Binder design against the N-acetyltransferase domain-containing protein from Vibrio hepatarius

Target sequence: MKVALMNIKDSEMEVVFSVTKVALFPYVDAVFGWDDNFQRARLANDYDLNWYFWIYQGRERVGLVCYKHVTTRLHLHLLIIFPEFQGRGIGAQVMDLLKQEAIDASRQMMTLSSFIANSEAIRFYTDLGYVIEESDKDFYHLTLAIEDA

Starting binder sequence: MSKKEEIKKKLRRLLGILNSFLKMDEDEYDFKERFSVRRFFQSIVEEVREDEDPDEELKELLRQVYYLMMRIFFPF

All structures and binding effects described here come from computation, not from measurement.

1. What happens when helix 2 of the starting binder takes F31L/E46W? Result: The pair is predicted to impair binding. It shrinks an aromatic side chain and replaces an acid with a bulky ring. Neither the starting design nor the variant can be placed reliably on the target, so no contacts explain the difference. The starting design remains the current lead.

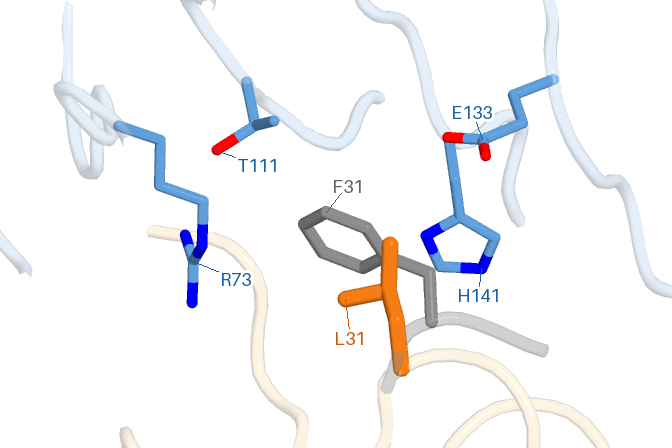
Binder mutation F31L near target R73, T111, E133 and H141, with the old side chain in gray, the new one in orange and target residues in blue. Each close-up shows one of several predicted models, with close polar atoms joined by dashes; some don't hold up in repeat predictions, and the text doesn't count them.

2. How does P75G, in the binder's C-terminal loop, compare with the current lead? Result: This mutation is predicted to be harmful and is dropped. The binding geometry is uncertain both before and after. Proline restricts the backbone while glycine frees it, so a floppier tail may cost more to hold in place, though there are no contacts to support that inference.

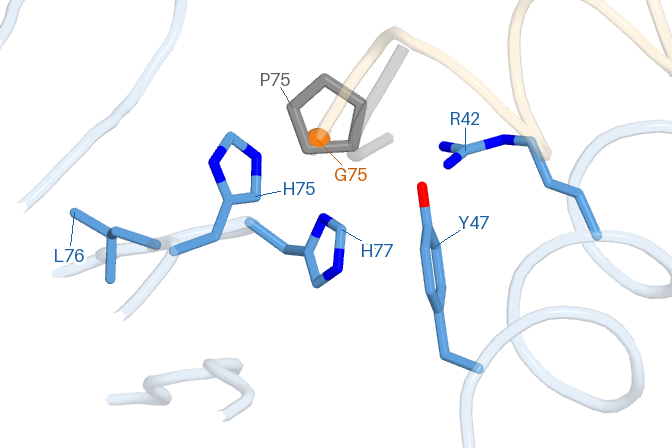
Binder mutation P75G with target R42, Y47, H75, L76 and H77.

3. What is the effect of M70Q/R71K in the binder's helix 3? Result: The variant is predicted to improve binding and becomes the current lead. A well-defined complex now emerges. Binder Q70 rests against target F32 and F38 and hydrogen bonds to target Q39, while binder K71 forms a salt bridge with target D46. Glutamine plausibly suits this spot because its carbon chain can lie against aromatic rings and its amide can reach a polar partner. The two mutations arrive together, so neither can claim the gain alone.

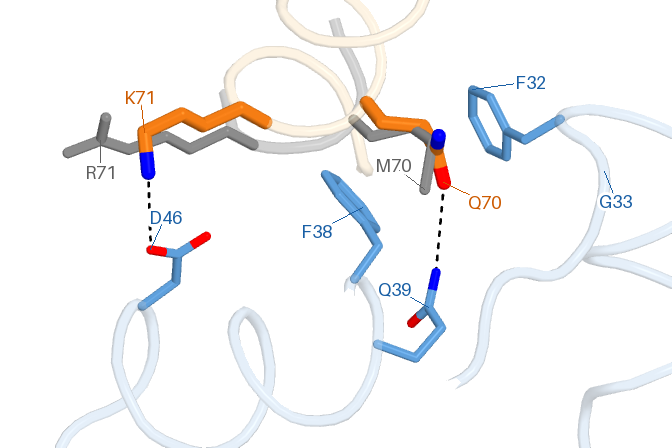
Binder mutations M70Q/R71K with target F32, G33, F38, Q39 and D46.

4. How does the binder fare with F35V/F74A, one mutation in helix 2 and one in helix 3? Result: Together they are predicted to impair binding. In the current lead, binder F35 lies across target E134, S135, D136, F139 and H141, and binder F74 sits against target V28, F32 and R42. The variant has no dependable placement. Smaller side chains probably leave these patches underfilled, though the cost of each is not separated. Both phenylalanines stay.

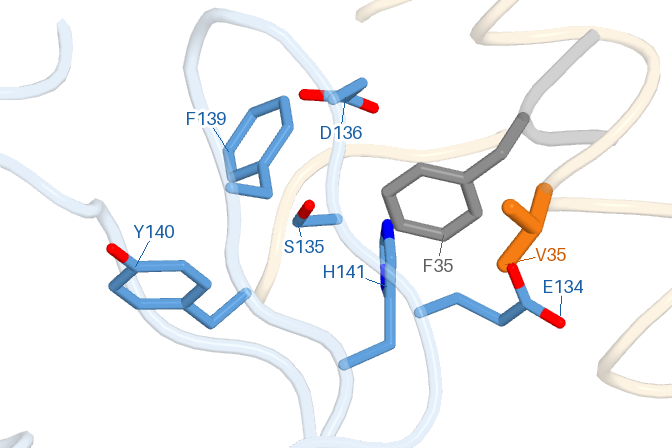
Binder mutation F35V with target E134, S135, D136, F139, Y140 and H141.

5. What does E26D/F35N/F76L do, changing helix 2 and two loops of the binder? Result: The combination is predicted to impair binding severely and is set aside. In the current lead, binder E26 forms salt bridges with target K68 and R73 and touches target V70. Binder F76 contacts target L24, L78, F115 and F139, with a backbone hydrogen bond to target Y47. The variant's position on the target is uncertain. Putting a small polar amide in place of the broad ring of binder F35 is a plausible cause, but the other two mutations cloud the attribution.

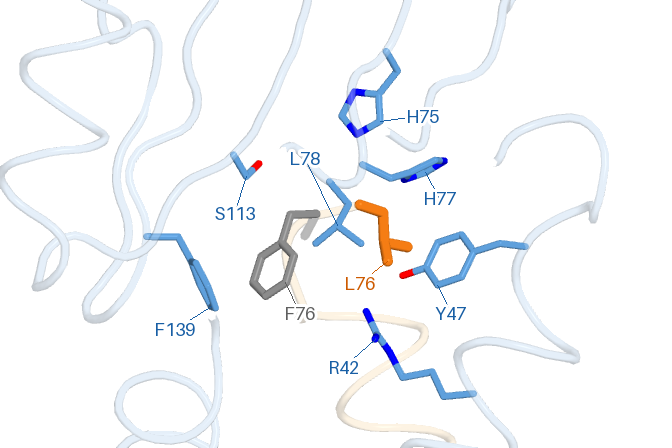
Binder mutation F76L with target R42, Y47, H75, H77, L78, S113 and F139.

6. What follows from E26K/F31V/F73M, spread over a loop and helices 2 and 3 of the binder? Result: This set is predicted to be helpful, and it is carried forward. Binder K26 gives up the glutamate's salt bridges and only grazes target D46. Its neighbor, binder D27, takes over the pairing with target K68 while losing a hydrogen bond to target T71. Binder V31 contacts target E134 and H141 just as the phenylalanine did, suggesting that a ring is unnecessary there. Binder position 73 makes no lasting contact before or after, and binder F76 leaves target L24. These changes offer no clear explanation for the gain.

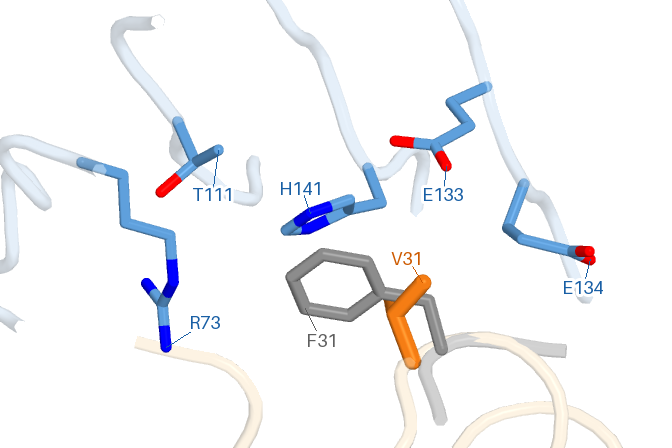
Binder mutation F31V with target R73, T111, E133, E134 and H141.

7. What is the outcome of K32Q/Q42Y in the binder's helix 2? Result: The pair is predicted to be harmful, so the current lead stands. Binder Q32 stays against target E134 and adds a hydrogen bond to it. Binder Y42 lies along the target's D136–D138 loop and keeps the hydrogen bond to D138, but lacks those the glutamine made to D136 and the backbone of K137. Binder E46 also loses its salt bridge with target K137. The lost polar links may outweigh the new one, and removing a positive charge beside target E134 could add to the cost.

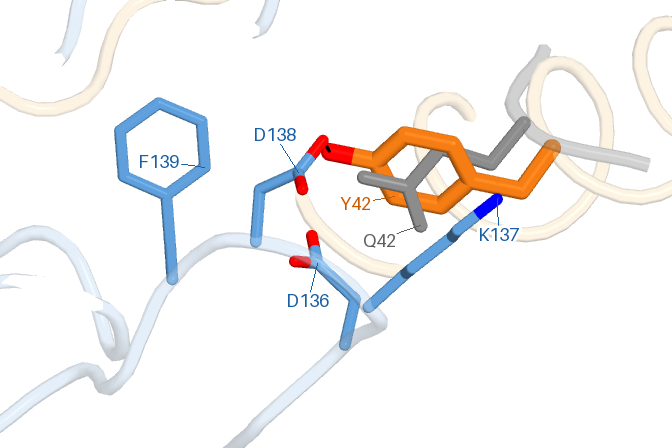
Binder mutation Q42Y with target D136, K137, D138 and F139.

8. How does the binder's helix 3 respond to K71P/F74L? Result: The variant is predicted to impair binding sharply and is not kept. In the current lead, binder K71 only brushes target F38 and D46, whereas binder F74 is seated against target V28, F32 and R42. After the mutations, no reliable complex is modelled. Proline lacks the backbone NH that a helix uses for hydrogen bonding, so it may distort the turn that presents position 74. Leucine may also fill that site less well than a ring.

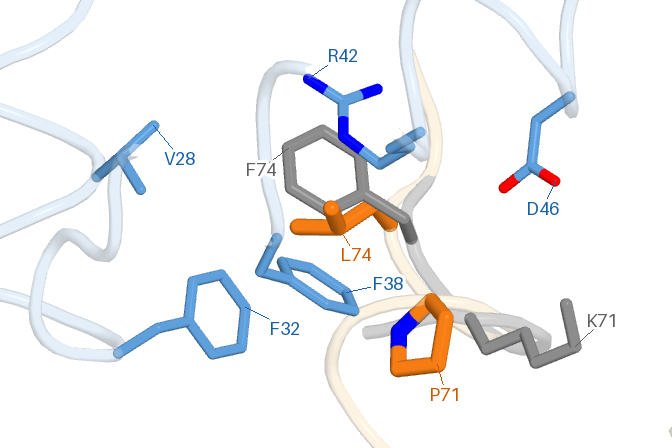
Binder mutations K71P/F74L with target V28, F32, F38, R42 and D46.

9. What comes of K26E/R39L/F41Y, which restores the binder's original residue 26 and alters helix 2? Result: These mutations are predicted to be very harmful and are discarded. In the current lead, binder R39 forms a salt bridge with target E134, hydrogen bonds to the backbone of target S135 and leans on target D136. Binder K26 makes only a glancing contact, and binder F41 makes no consistent one. The variant cannot be positioned with confidence. Leucine can supply neither of the arginine's polar bonds, which makes R39L the likeliest cause, although it is not tested alone.

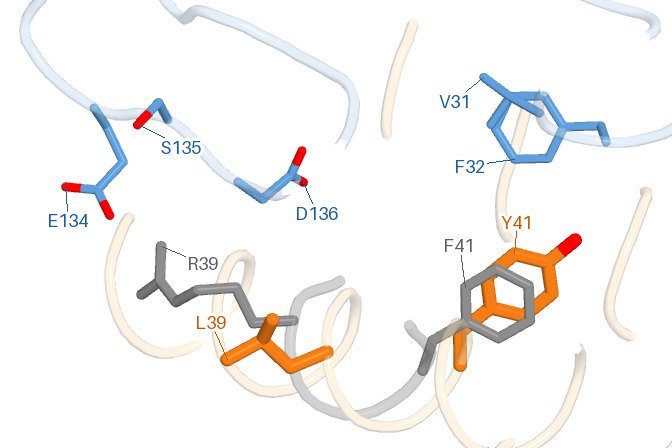
Binder mutations R39L/F41Y with target V31, F32, E134, S135 and D136.

10. What is the effect of V31L/F35Q, a turn apart on the binder's helix 2? Result: The pair is predicted to impair binding greatly, and the current lead is unchanged. Binder V31 and F35 share target E134 and H141 as partners, with F35 also covering target S135, D136 and F139. The variant has no clear binding geometry. Position 31 has already accommodated both phenylalanine and valine, so suspicion falls more on F35Q, where a flexible polar chain replaces a flat nonpolar face.

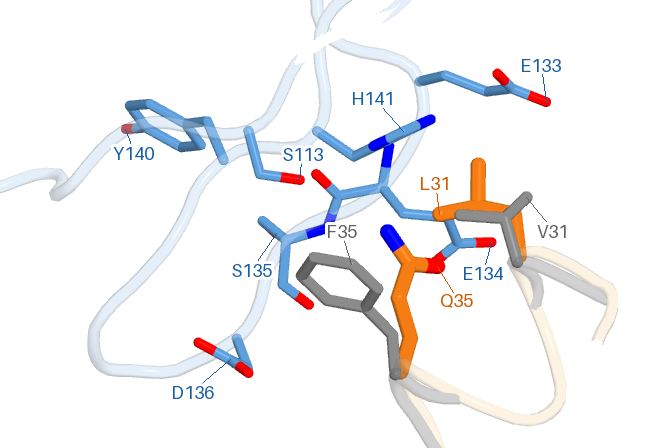
Binder mutations V31L/F35Q, with the variant laid onto the earlier design's pose, beside target S113, E133, E134, S135, D136, Y140 and H141.

11. What happens when adjacent tyrosines in the binder's helix 3 change through Y66S/Y67H? Result: This variant is predicted to improve binding and takes over as the current lead. Binder Y66 only skims target V31 and F32, while its replacement, S66, hydrogen bonds to the backbone of target F32. Binder H67 preserves the tyrosine's contact with target F38, and binder K71 now settles against that ring too. Smaller side chains may let the helix sit more snugly, with serine's short hydroxyl well placed to reach the backbone. The benefit belongs to the pair.

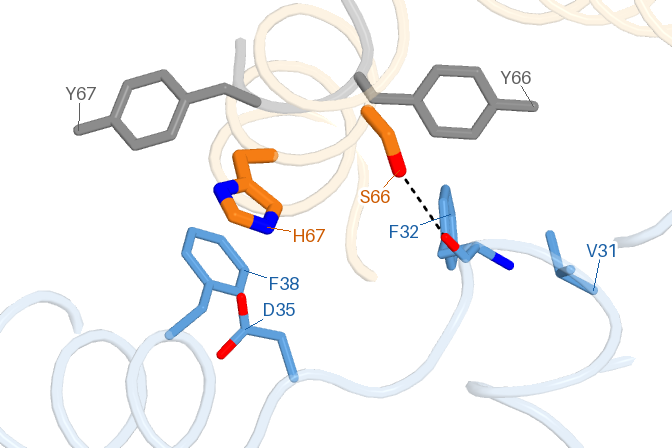
Binder mutations Y66S/Y67H with target V31, F32, D35 and F38.

12. How does F35Y/Q42Y/Q70Y fare, placing tyrosines in the binder's helices 2 and 3? Result: The set is predicted to be highly harmful and is left behind. In the current lead, binder F35 covers its patch around target F139 and H141, binder Q42 hydrogen bonds to target D136 and D138, and binder Q70 links target F32, F38 and Q39. The variant has no trustworthy placement. An extra hydroxyl at position 35 might be hard to accommodate, and rings at 42 and 70 might crowd sites that suit slimmer chains. Any of these could contribute.

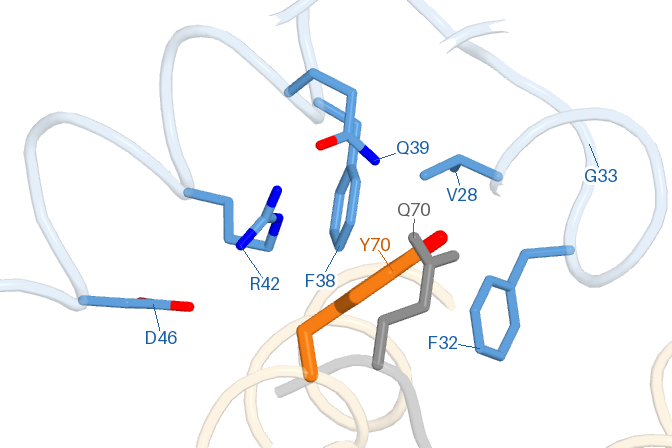
Binder mutation Q70Y with target V28, F32, G33, F38, Q39, R42 and D46.

13. What does D27E/K32F/Q42E do in the binder's helix 2 and the loop before it? Result: It is predicted to impair binding substantially and is rejected. In the current lead, binder D27 and K32 make only light contact with target V70 and E134, respectively, while binder Q42 hydrogen bonds to target D136 and D138. The variant's complex is too uncertain to inspect. Glutamate at position 42 would face those aspartates with a like charge, and K32F removes a positive charge near target E134, so poorer charge matching is a reasonable inference.

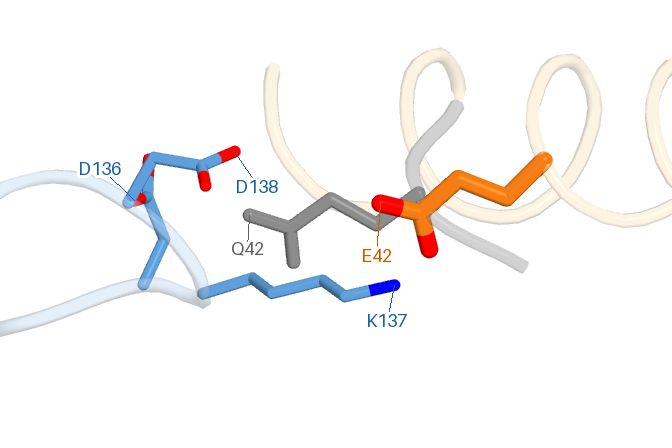
Binder mutation Q42E with target D136, K137 and D138.

14. How does F76L alone, at the binder's C terminus, compare with the current lead? Result: The mutation is predicted to improve binding and is adopted. By this stage binder F76 has only faint contact with target H77 and S113. Binder L76 instead uses its backbone to hydrogen bond with target H75, S113 and H141, and the backbone of binder P75 also bonds to target H75. Elsewhere, binder H67 gains a hydrogen bond to target D35, and binder R38 stops resting on target D136. The smaller side chain probably lets the tail settle among these polar groups. F76L was also part of variant 5, whose poor showing may therefore reflect its companion mutations or the different background.

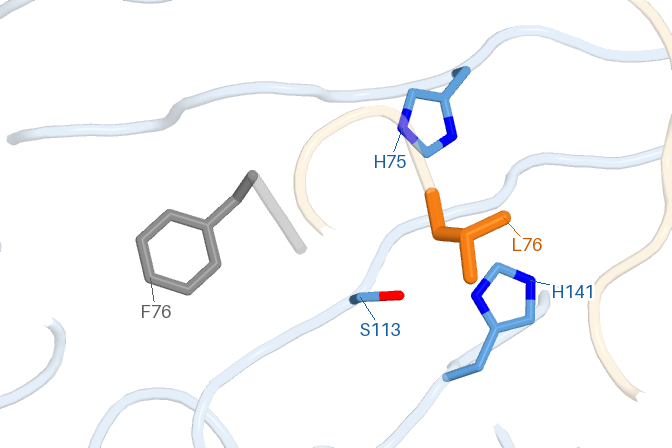
Binder mutation F76L, with the old binder laid onto the new pose, beside target H75, S113 and H141.

15. What follows from F35K/F41Y in the binder's helix 2? Result: The pair is predicted to be strongly harmful and is not retained. Of the phenylalanine's broad patch, binder K35 keeps only target E134, while binder Y41 touches target F32 as F41 does. The binder shifts, and its Y29 loses contact with target R73 and T111 and a hydrogen bond to target E133. New contacts from binder Q42 and E46 to target K137, and from binder F74 to target F139, do not compensate. Even beside acidic residues, position 35 seems to need a ring more than a positive charge.

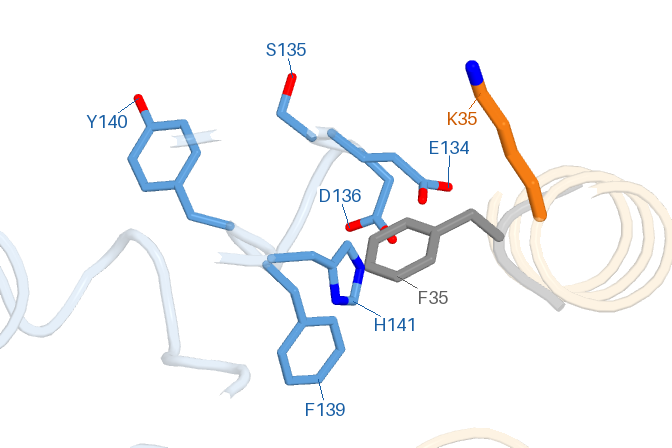
Binder mutation F35K with target E134, S135, D136, F139, Y140 and H141.

16. What is the outcome of Y29K/Q42R, in a loop and helix 2 of the binder? Result: This variant is predicted to impair binding markedly, so the current lead stays. Binder Y29 lies against target R73 and T111 and hydrogen bonds to target E133 and H141, whereas K29 finds no stable partner. Binder R42 turns the glutamine's hydrogen bond with target D138 into a salt bridge, but sits close to the like charge of target K137. Binder D27 loses contact with target V70, binder L76 loses its bond to target H141, and binder H67 gains packing against target D35. Losing the tyrosine's ring and hydroxyl is the most apparent cost.

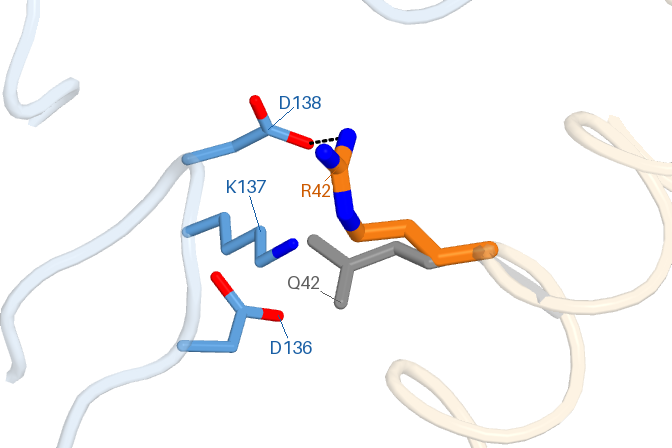
Binder mutation Q42R with target D136, K137 and D138.

17. How does the binder fare with Q42R/V65A/K71L across helices 2 and 3? Result: The combination is predicted to be helpful and becomes the current lead. Binder R42 again forms a salt bridge with target D138 while lying near target K137. Binder L71 gives up the lysine's salt bridge with target D46 but keeps contact with target F38 and adds target R42, where a nonpolar chain may fit better than another positive charge. Binder position 65 has no persistent target contact either way. No single mutation can be credited, but the tolerance of Q42R here points to Y29K as the main liability in variant 16.

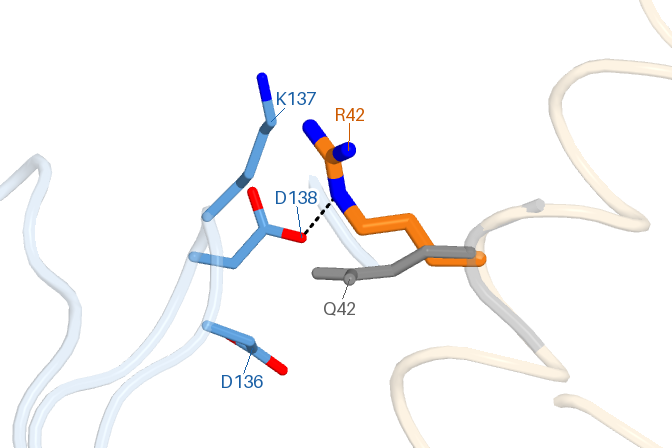
Binder mutation Q42R with target D136, K137 and D138.

Variant 17 is the best design overall, with a confidently modelled interface and far better predicted binding than the start. It carries E26K/F31V/Q42R/V65A/Y66S/Y67H/M70Q/R71L/F73M/F76L.

Final binder sequence: MSKKEEIKKKLRRLLGILNSFLKMDKDEYDVKERFSVRRFFRSIVEEVREDEDPDEELKELLRQASHLMQLIMFPL

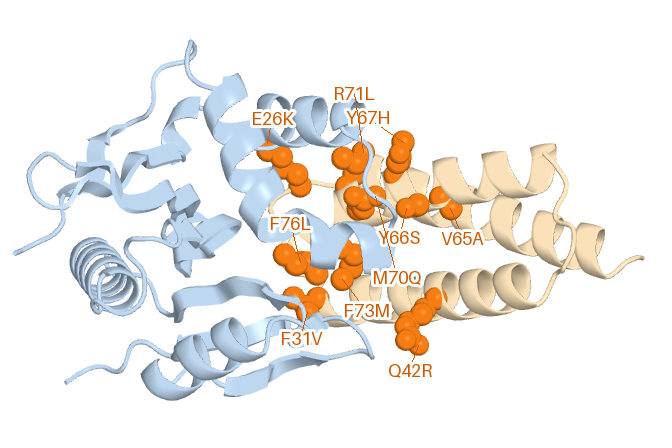
The whole final complex, with the target in pale blue, the binder in pale orange and side chains that differ from the start as orange spheres.

Along the target's E134–H141 segment, the predictions favor phenylalanine at binder position 35, with valine sufficient at 31. Every variant replacing F35, even with tyrosine, fares worse, though each carries other mutations. Binder arginines at 38, 39 and 42 complement target E134, D136 and D138, and glutamine also serves at 42. In the preceding binder loop, Y29 supplies a ring against target R73, M109 and T111 and a hydroxyl for target H141, while D27 pairs with target K68.

Around target F32 and F38, the predictions favor nonpolar packing from binder F41, M69, L71 and F74, edged by hydrogen bonds from binder S66, H67 and Q70. At the binder's tail they favor proline at 75 and leucine at 76, with the backbone bonding to target H75, S113 and H141. They argue against removing the rings at binder positions 29, 35 and 74, and against leucine at 39, glutamate or tyrosine at 42, proline within helix 3 and glycine at 75. Of these warnings, only the last rests on a mutation tested alone.